Redesigning a minibinder for a PepSY domain-containing protein

The target is a PepSY domain-containing protein from Acidobacterium capsulatum.

Target sequence: MKIQFNTLATASLALALAAGVSYAQEVHIPFSQLPPAVQQAVQQQKSHGATVRGYVSDRENGRTEYEVETIRHGMTRDISIDAAGHVLEVEQQVPLSQVPAAAKAAIQKGAAGGHLIRVEKVTSSMSSEVAYEAGIRAHGRYHEVRVHPDGSPAPESD

Starting binder: MPEDEGFLRQLRDMARKGSGRQARRKFRGAVTAAVRTLAEIEAEVGPERLAEQFSEEEKADARELLRFFAANPYRAESDDARAFIAYLRIIVR

Here is the predicted structure of the unmutated complex.
Amino acid sequence: MKIQFNTLATASLALALAAGVSYAQEVHIPFSQLPPAVQQAVQQQKSHGATVRGYVSDRENGRTEYEVETIRHGMTRDISIDAAGHVLEVEQQVPLSQVPAAAKAAIQKGAAGGHLIRVEKVTSSMSSEVAYEAGIRAHGRYHEVRVHPDGSPAPESD
Amino acid sequence: MPEDEGFLRQLRDMARKGSGRQARRKFRGAVTAAVRTLAEIEAEVGPERLAEQFSEEEKADARELLRFFAANPYRAESDDARAFIAYLRIIVR
Repeated sequence: MKIQFNTLATASLALALAAGVSYAQEVHIPFSQLPPAVQQAVQQQKSHGATVRGYVSDRENGRTEYEVETIRHGMTRDISIDAAGHVLEVEQQVPLSQVPAAAKAAIQKGAAGGHLIRVEKVTSSMSSEVAYEAGIRAHGRYHEVRVHPDGSPAPESD
Repeated sequence: MPEDEGFLRQLRDMARKGSGRQARRKFRGAVTAAVRTLAEIEAEVGPERLAEQFSEEEKADARELLRFFAANPYRAESDDARAFIAYLRIIVR
């Protein structure tokens, strides 16, 4: 059987750019294609009761980053890791009841007139500050509110 | 114009621009929101009348999103993405 299109990465990117329907930076990969340090992190998540939903490799700025997508007790935890095993970012779904009061108030204010979809606690190696990010559905559209624990606005760190 | 700013156009625009981890996360959140909106519409009008709720422009956006998911099967694997794709197929009939 041939699923190849082994030139598909290049051909798919060209077709995707012309059609506007995809980008070739992301590849869903099996566990065996993860670097050893990333494999160890996956084993730690599984030993703590998390179910792995998948692994993504993602090329950014000339480097490959890996995302380990997990779920435990109905809450997602997505971990971005470099090839050497350095954790770059953790996005942990949390119930609103576990959000600090000031951040919760800011999120609820931002969700006024709409519906709160989910809240995530975001921890990044590039910042000592945690952020809370809420997905909101309002007026037929999706948007996000991002705040520090004290409720002040937290800009996205790109 | 609410229809011009609706969830199908938003998702189409996200699919066209998306790259990297944050774009992926925002797209997933938008898919979840769209599924909840579609479920509310379906509950109100019934599945037989769901497609009638959408303009030809919105159906065109839905067709583009179906092509996007066909080209990006890893984006189609979650429960929300599967539910969304099922709704998209109804919308374009």

Every structure and change in binding here comes from computation rather than measurement.

Problem: The claim is that binder substitution Y74F improves on the baseline, the best design so far. Agree or disagree?

Solution: Disagree; predicted binding is far worse. Y74, in helix 4, rests against target E26 and H28. Phenylalanine removes only a hydroxyl, yet the variant cannot be placed reliably, so no contacts can explain the drop.

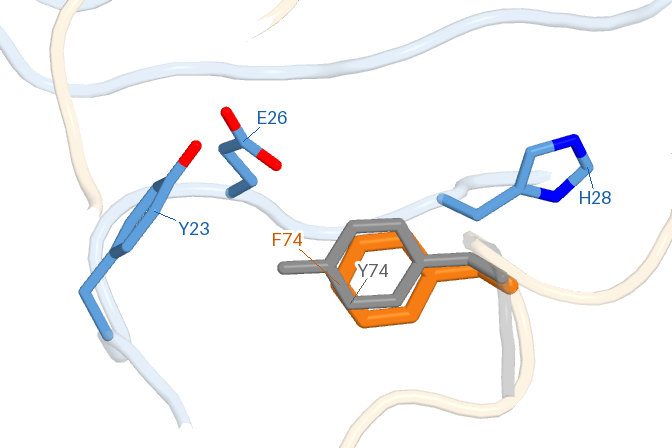
Y74F overlaid on the earlier pose near target E26 and H28, with the old side chain gray, the new one orange and target residues blue. The close-ups each come from a single predicted structure, whose polar contacts are dashed; only those that persist from model to model count as bonds in the text.

Problem: Is R75T an improvement or a regression?

Solution: Neither; it is predicted to perform on par. Threonine gives up this helix 4 arginine's salt bridge to target E26, which appears dispensable, perhaps because binder R24 also pairs with E26.

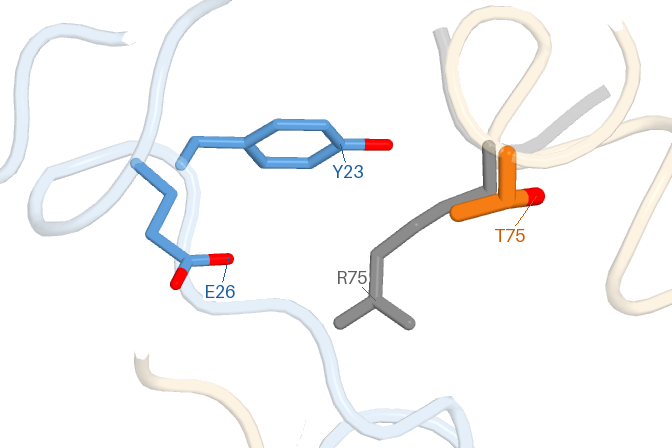
R75T beside target Y23 and E26.

Problem: Before G29L/Y74F is ordered, does it hurt binding?

Solution: No, it is modelled as essentially neutral. In helix 2, G29 only grazes target Y142, whereas leucine lies against Y142 and R118. F74 keeps target H28 but loses E26. The leucine may offset Y74F, though it is never tried alone.

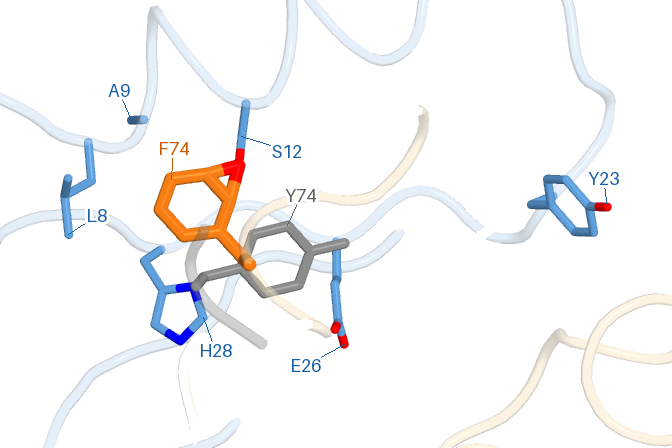
Y74F in the double variant, near target Y23, E26 and H28.

Problem: Does E5A hold the target more firmly than the baseline?

Solution: No, far less firmly, by prediction. E5, in the N-terminal loop, hydrogen-bonds through its backbone to target R141. With alanine that bond disappears and the binder moves. Since alanine has the same backbone, the acidic side chain may help position the loop.

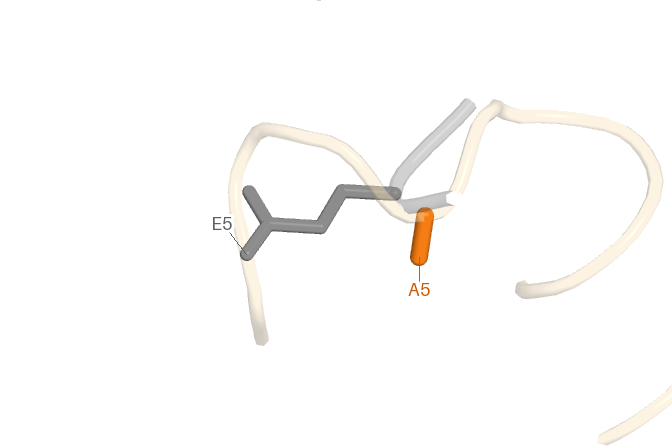
E5A, with the old binder overlaid on the new pose and no target residue close enough to draw.

Problem: Y74Q makes a better binder. Agree or disagree?

Solution: Disagree; it is predicted to be about equal. Glutamine retains the contact with target H28 and lets go of E26, so an aromatic ring seems unnecessary here.

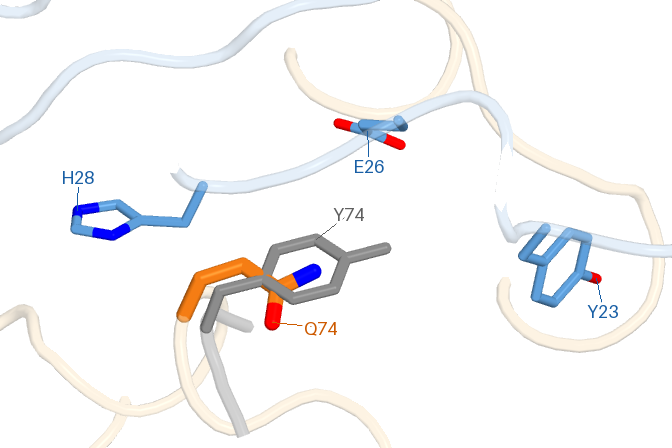
Y74Q near target Y23, E26 and H28.

Problem: Is R21V a step forward or back?

Solution: A large predicted step back. From helix 2, R21 hydrogen-bonds to target S80 and forms a salt bridge with E89. Short, uncharged valine can do neither, which probably explains the loss. Binder A33 and R36 also part from target I117.

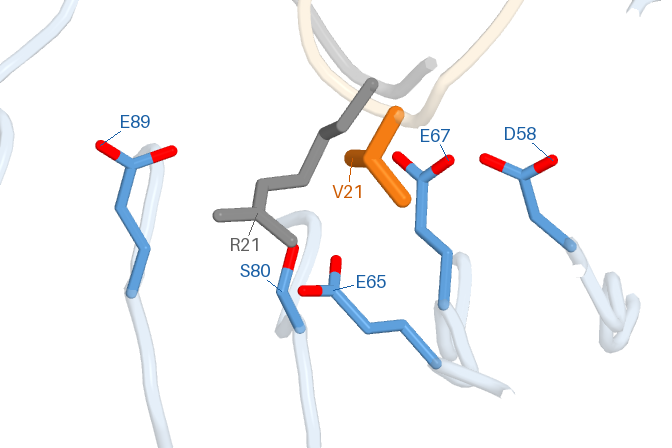
R21V among target E65, E67, S80 and E89.

Problem: Would F68N harm binding?

Solution: No, it is predicted to help. F68, in helix 3, leans on target V21, while the smaller, polar asparagine has no lasting partner. Elsewhere, binder E77 gains a hydrogen bond to target H28 and binder R75 loses its bridge to E26. The benefit may be indirect. F68N joins the baseline.

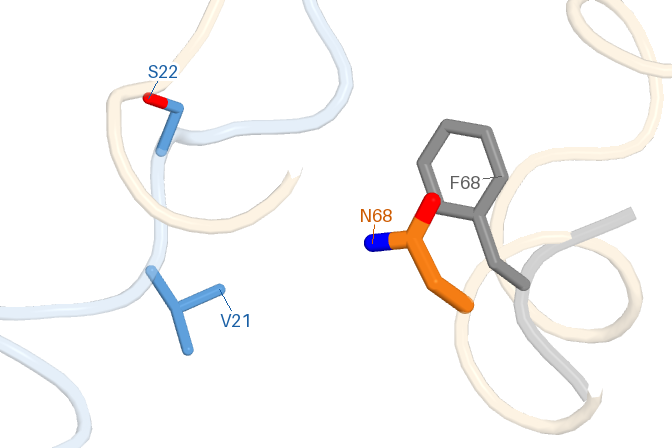
F68N near target V21 and S22.

Problem: Does R25E tighten the binder's grip?

Solution: No, the modelled grip is far weaker. R25, in helix 2, bridges to target E91, E133 and E144. Glutamate instead puts negative charge near target E67, D78, E91 and E120, and the binder shifts, most likely because attraction has become repulsion.

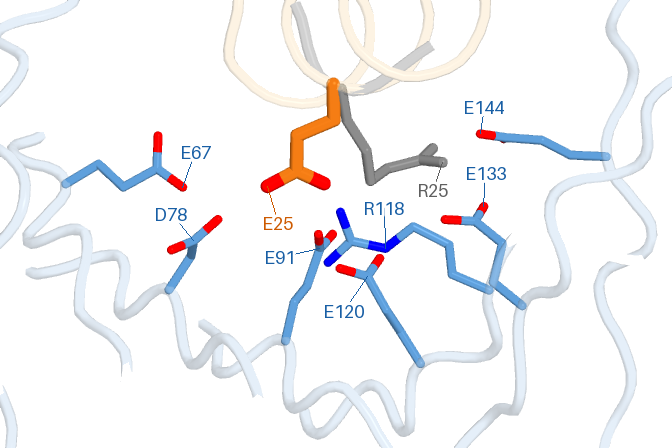
R25E amid target E67, D78, E91, E120, E133 and E144.

Problem: Q22K/R36L beats the baseline. Agree or disagree?

Solution: Agree, it is predicted to bind better. Both sit in helix 2. Q22 hydrogen-bonds to target E156; lysine stays against E156, bonds to the S157 backbone and pairs with D158. L36 keeps the old contact with target R137 but loses I117. Lysine suits the acidic tail, and leucine removes a positive charge beside R137, so either could contribute. Both are carried forward.

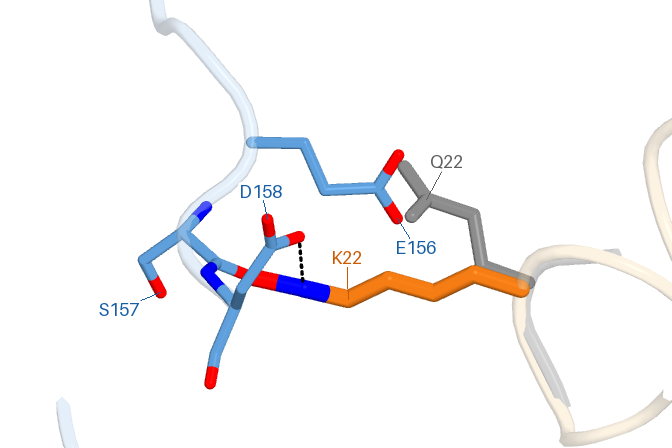
Q22K beside target E156, S157 and D158.

Problem: Does D4Y count as an improvement or a regression?

Solution: A predicted improvement. D4, in the N-terminal loop, has no consistent target contact, and tyrosine only brushes target R137, H139 and G140. Binder F7, however, now settles against target G140 and R141, suggesting that the ring helps seat this end of the binder. D4Y is kept.

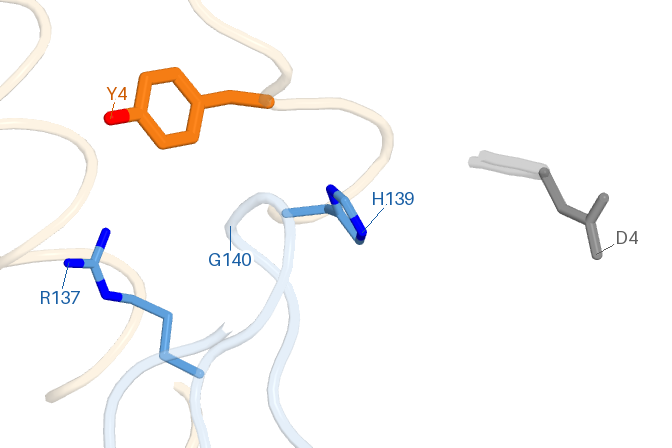
D4Y near target R137, H139 and G140, with the old binder overlaid on the new pose.

Problem: Is there a binding penalty for E40L?

Solution: Yes, a large one is predicted. E40, in helix 2, forms a salt bridge with target R137 that leucine cannot replace. The binder repositions, and its E5 and Q10 lose contacts with target R141, so the bridge plausibly anchors this side.

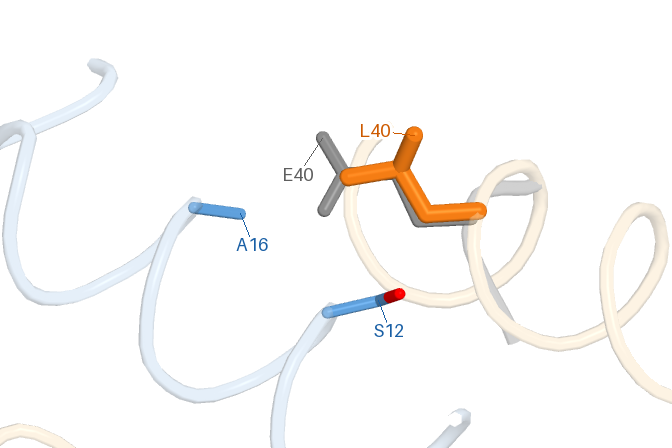
E40L near target S12 and A16, with the old binder overlaid on the new pose.

Problem: Does A30E leave the target bound more firmly?

Solution: No, much less firmly in the model. Both residues touch target Y142 from helix 2, but with glutamate the binder moves, and its F7 leaves target G140 and R141. The spot may be too tight for a larger side chain.

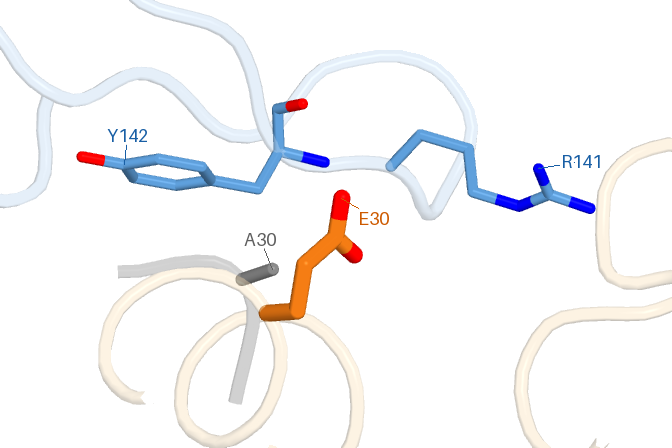
A30E beside target R141 and Y142.

Problem: E40L/Y74H is the better binder. Agree or disagree?

Solution: Disagree; it is computed to be far worse. L40 again forfeits the bridge to target R137, H74 loses target E26 and H28, and the binder sits differently. E40L alone already costs heavily, so histidine's share is unclear.

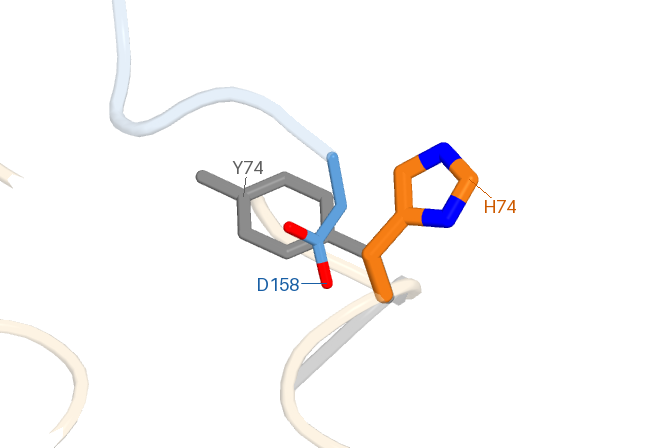
Y74H near target D158, with the old binder overlaid on the new pose.

Problem: Is G29I a gain or a loss for binding?

Solution: A predicted loss. Isoleucine presses against target I117, R118 and Y142, where glycine makes glancing contact at most. The binder shifts, separating its F7 from target G140. Since leucine is tolerated alongside Y74F, branching near the backbone may matter more than bulk.

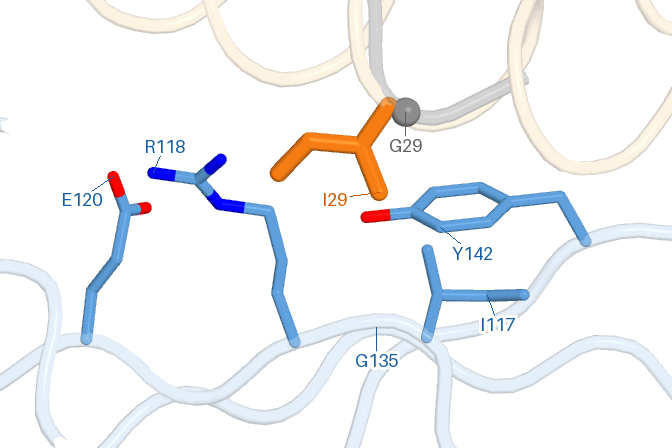
G29I among target I117, R118 and Y142.

Problem: Before G18Y goes on the order sheet, does it hurt binding?

Solution: No, the prediction is about neutral. This loop glycine has no regular partner, while tyrosine lies against target E26 and hydrogen-bonds to it. Binder S19 loses its own contact with E26, so the changes may cancel.

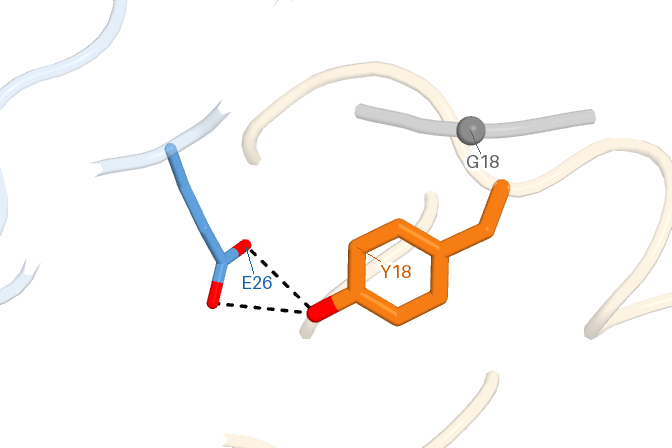
G18Y beside target E26.

Problem: Does G29T/A30L strengthen the hold on the target?

Solution: No, the predicted hold is far weaker. T29 adds contact with target I117, R118 and Y142, and L30 touches Y142 as alanine does. The binder moves, its E5 and F7 losing target R141. Crowding would fit the G29I and A30E results, but neither substitution is isolated.

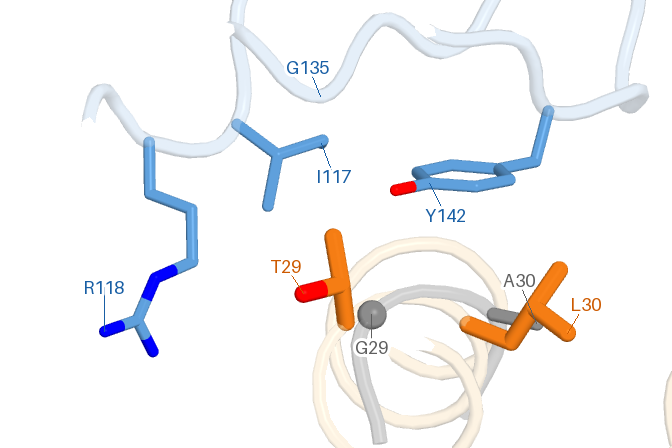
G29T/A30L near target I117, R118 and Y142.

Problem: R21E outperforms the baseline. Agree or disagree?

Solution: Disagree; predicted binding is worse. R21 now bridges to target E89 and E91 and bonds to S80. Glutamate makes a backbone hydrogen bond to target D58 but faces the negative E67, E89 and E91. Together with R21V, this suggests the site needs positive charge.

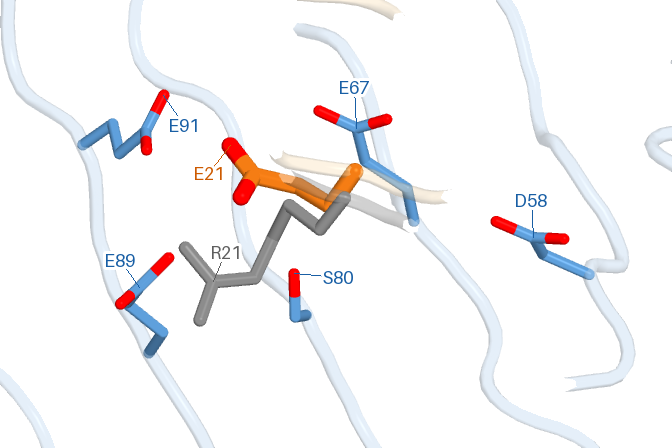
R21E among target D58, E67, S80, E89 and E91.

Problem: Is M14V/T37D an advance or a setback?

Solution: A predicted setback. In helix 1, valine loses methionine's faint contact with target Y142. In helix 2, aspartate trades threonine's hydrogen bond to target R137 and contact with G140 for a salt bridge to R137. The binder shifts, and its E5 and F7 lose contacts with target R141. Either substitution could be responsible.

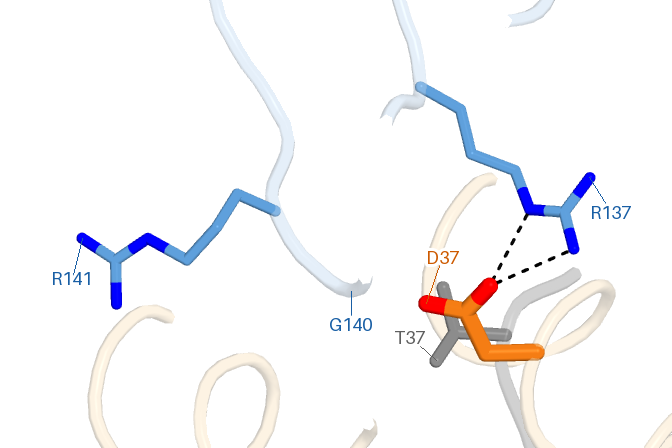
T37D near target R137, G140 and R141.

The best design is D4Y/Q22K/R36L/F68N, with a confidently modelled interface and far better predicted binding than the start.

Final binder: MPEYEGFLRQLRDMARKGSGRKARRKFRGAVTAAVLTLAEIEAEVGPERLAEQFSEEEKADARELLRNFAANPYRAESDDARAFIAYLRIIVR

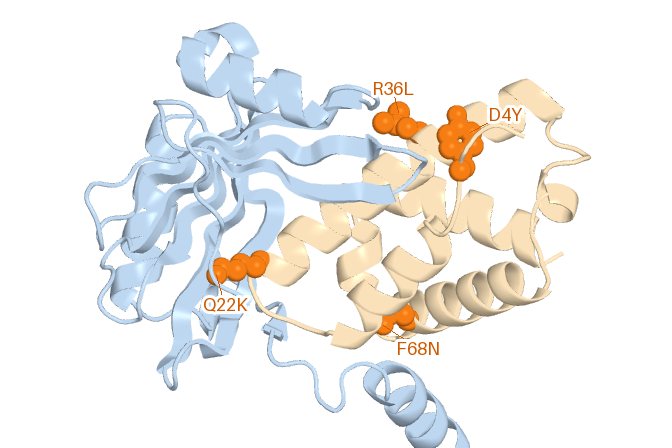
The final complex, with the target pale blue, the binder pale orange and side chains that differ from the start as orange spheres.

The predictions favor a binder whose helix 2 matches the target's charges. Binder R21 and R25 need long, positive side chains for the acidic patch around target E89, E91, E133 and E144. Binder R24, K26 and R28 add salt bridges but are never varied, and K22 with L36 is favored as a pair. Farther along, binder E40 should stay acidic to meet target R137.

Beside target Y142, the models prefer a small residue at binder position 30 and no isoleucine at 29. They also favor binder Y4 and E5, with F7 and Q10 seated against target G140 to Y142, a contact network that frays in many weaker variants. Polar asparagine is preferred to phenylalanine at binder position 68, while 18 and 75 tolerate the changes tried and 74 gives mixed results. Above all, the predictions argue against acids facing the acidic patch, removing anchoring charges, and adding contacts that push the binder out of place.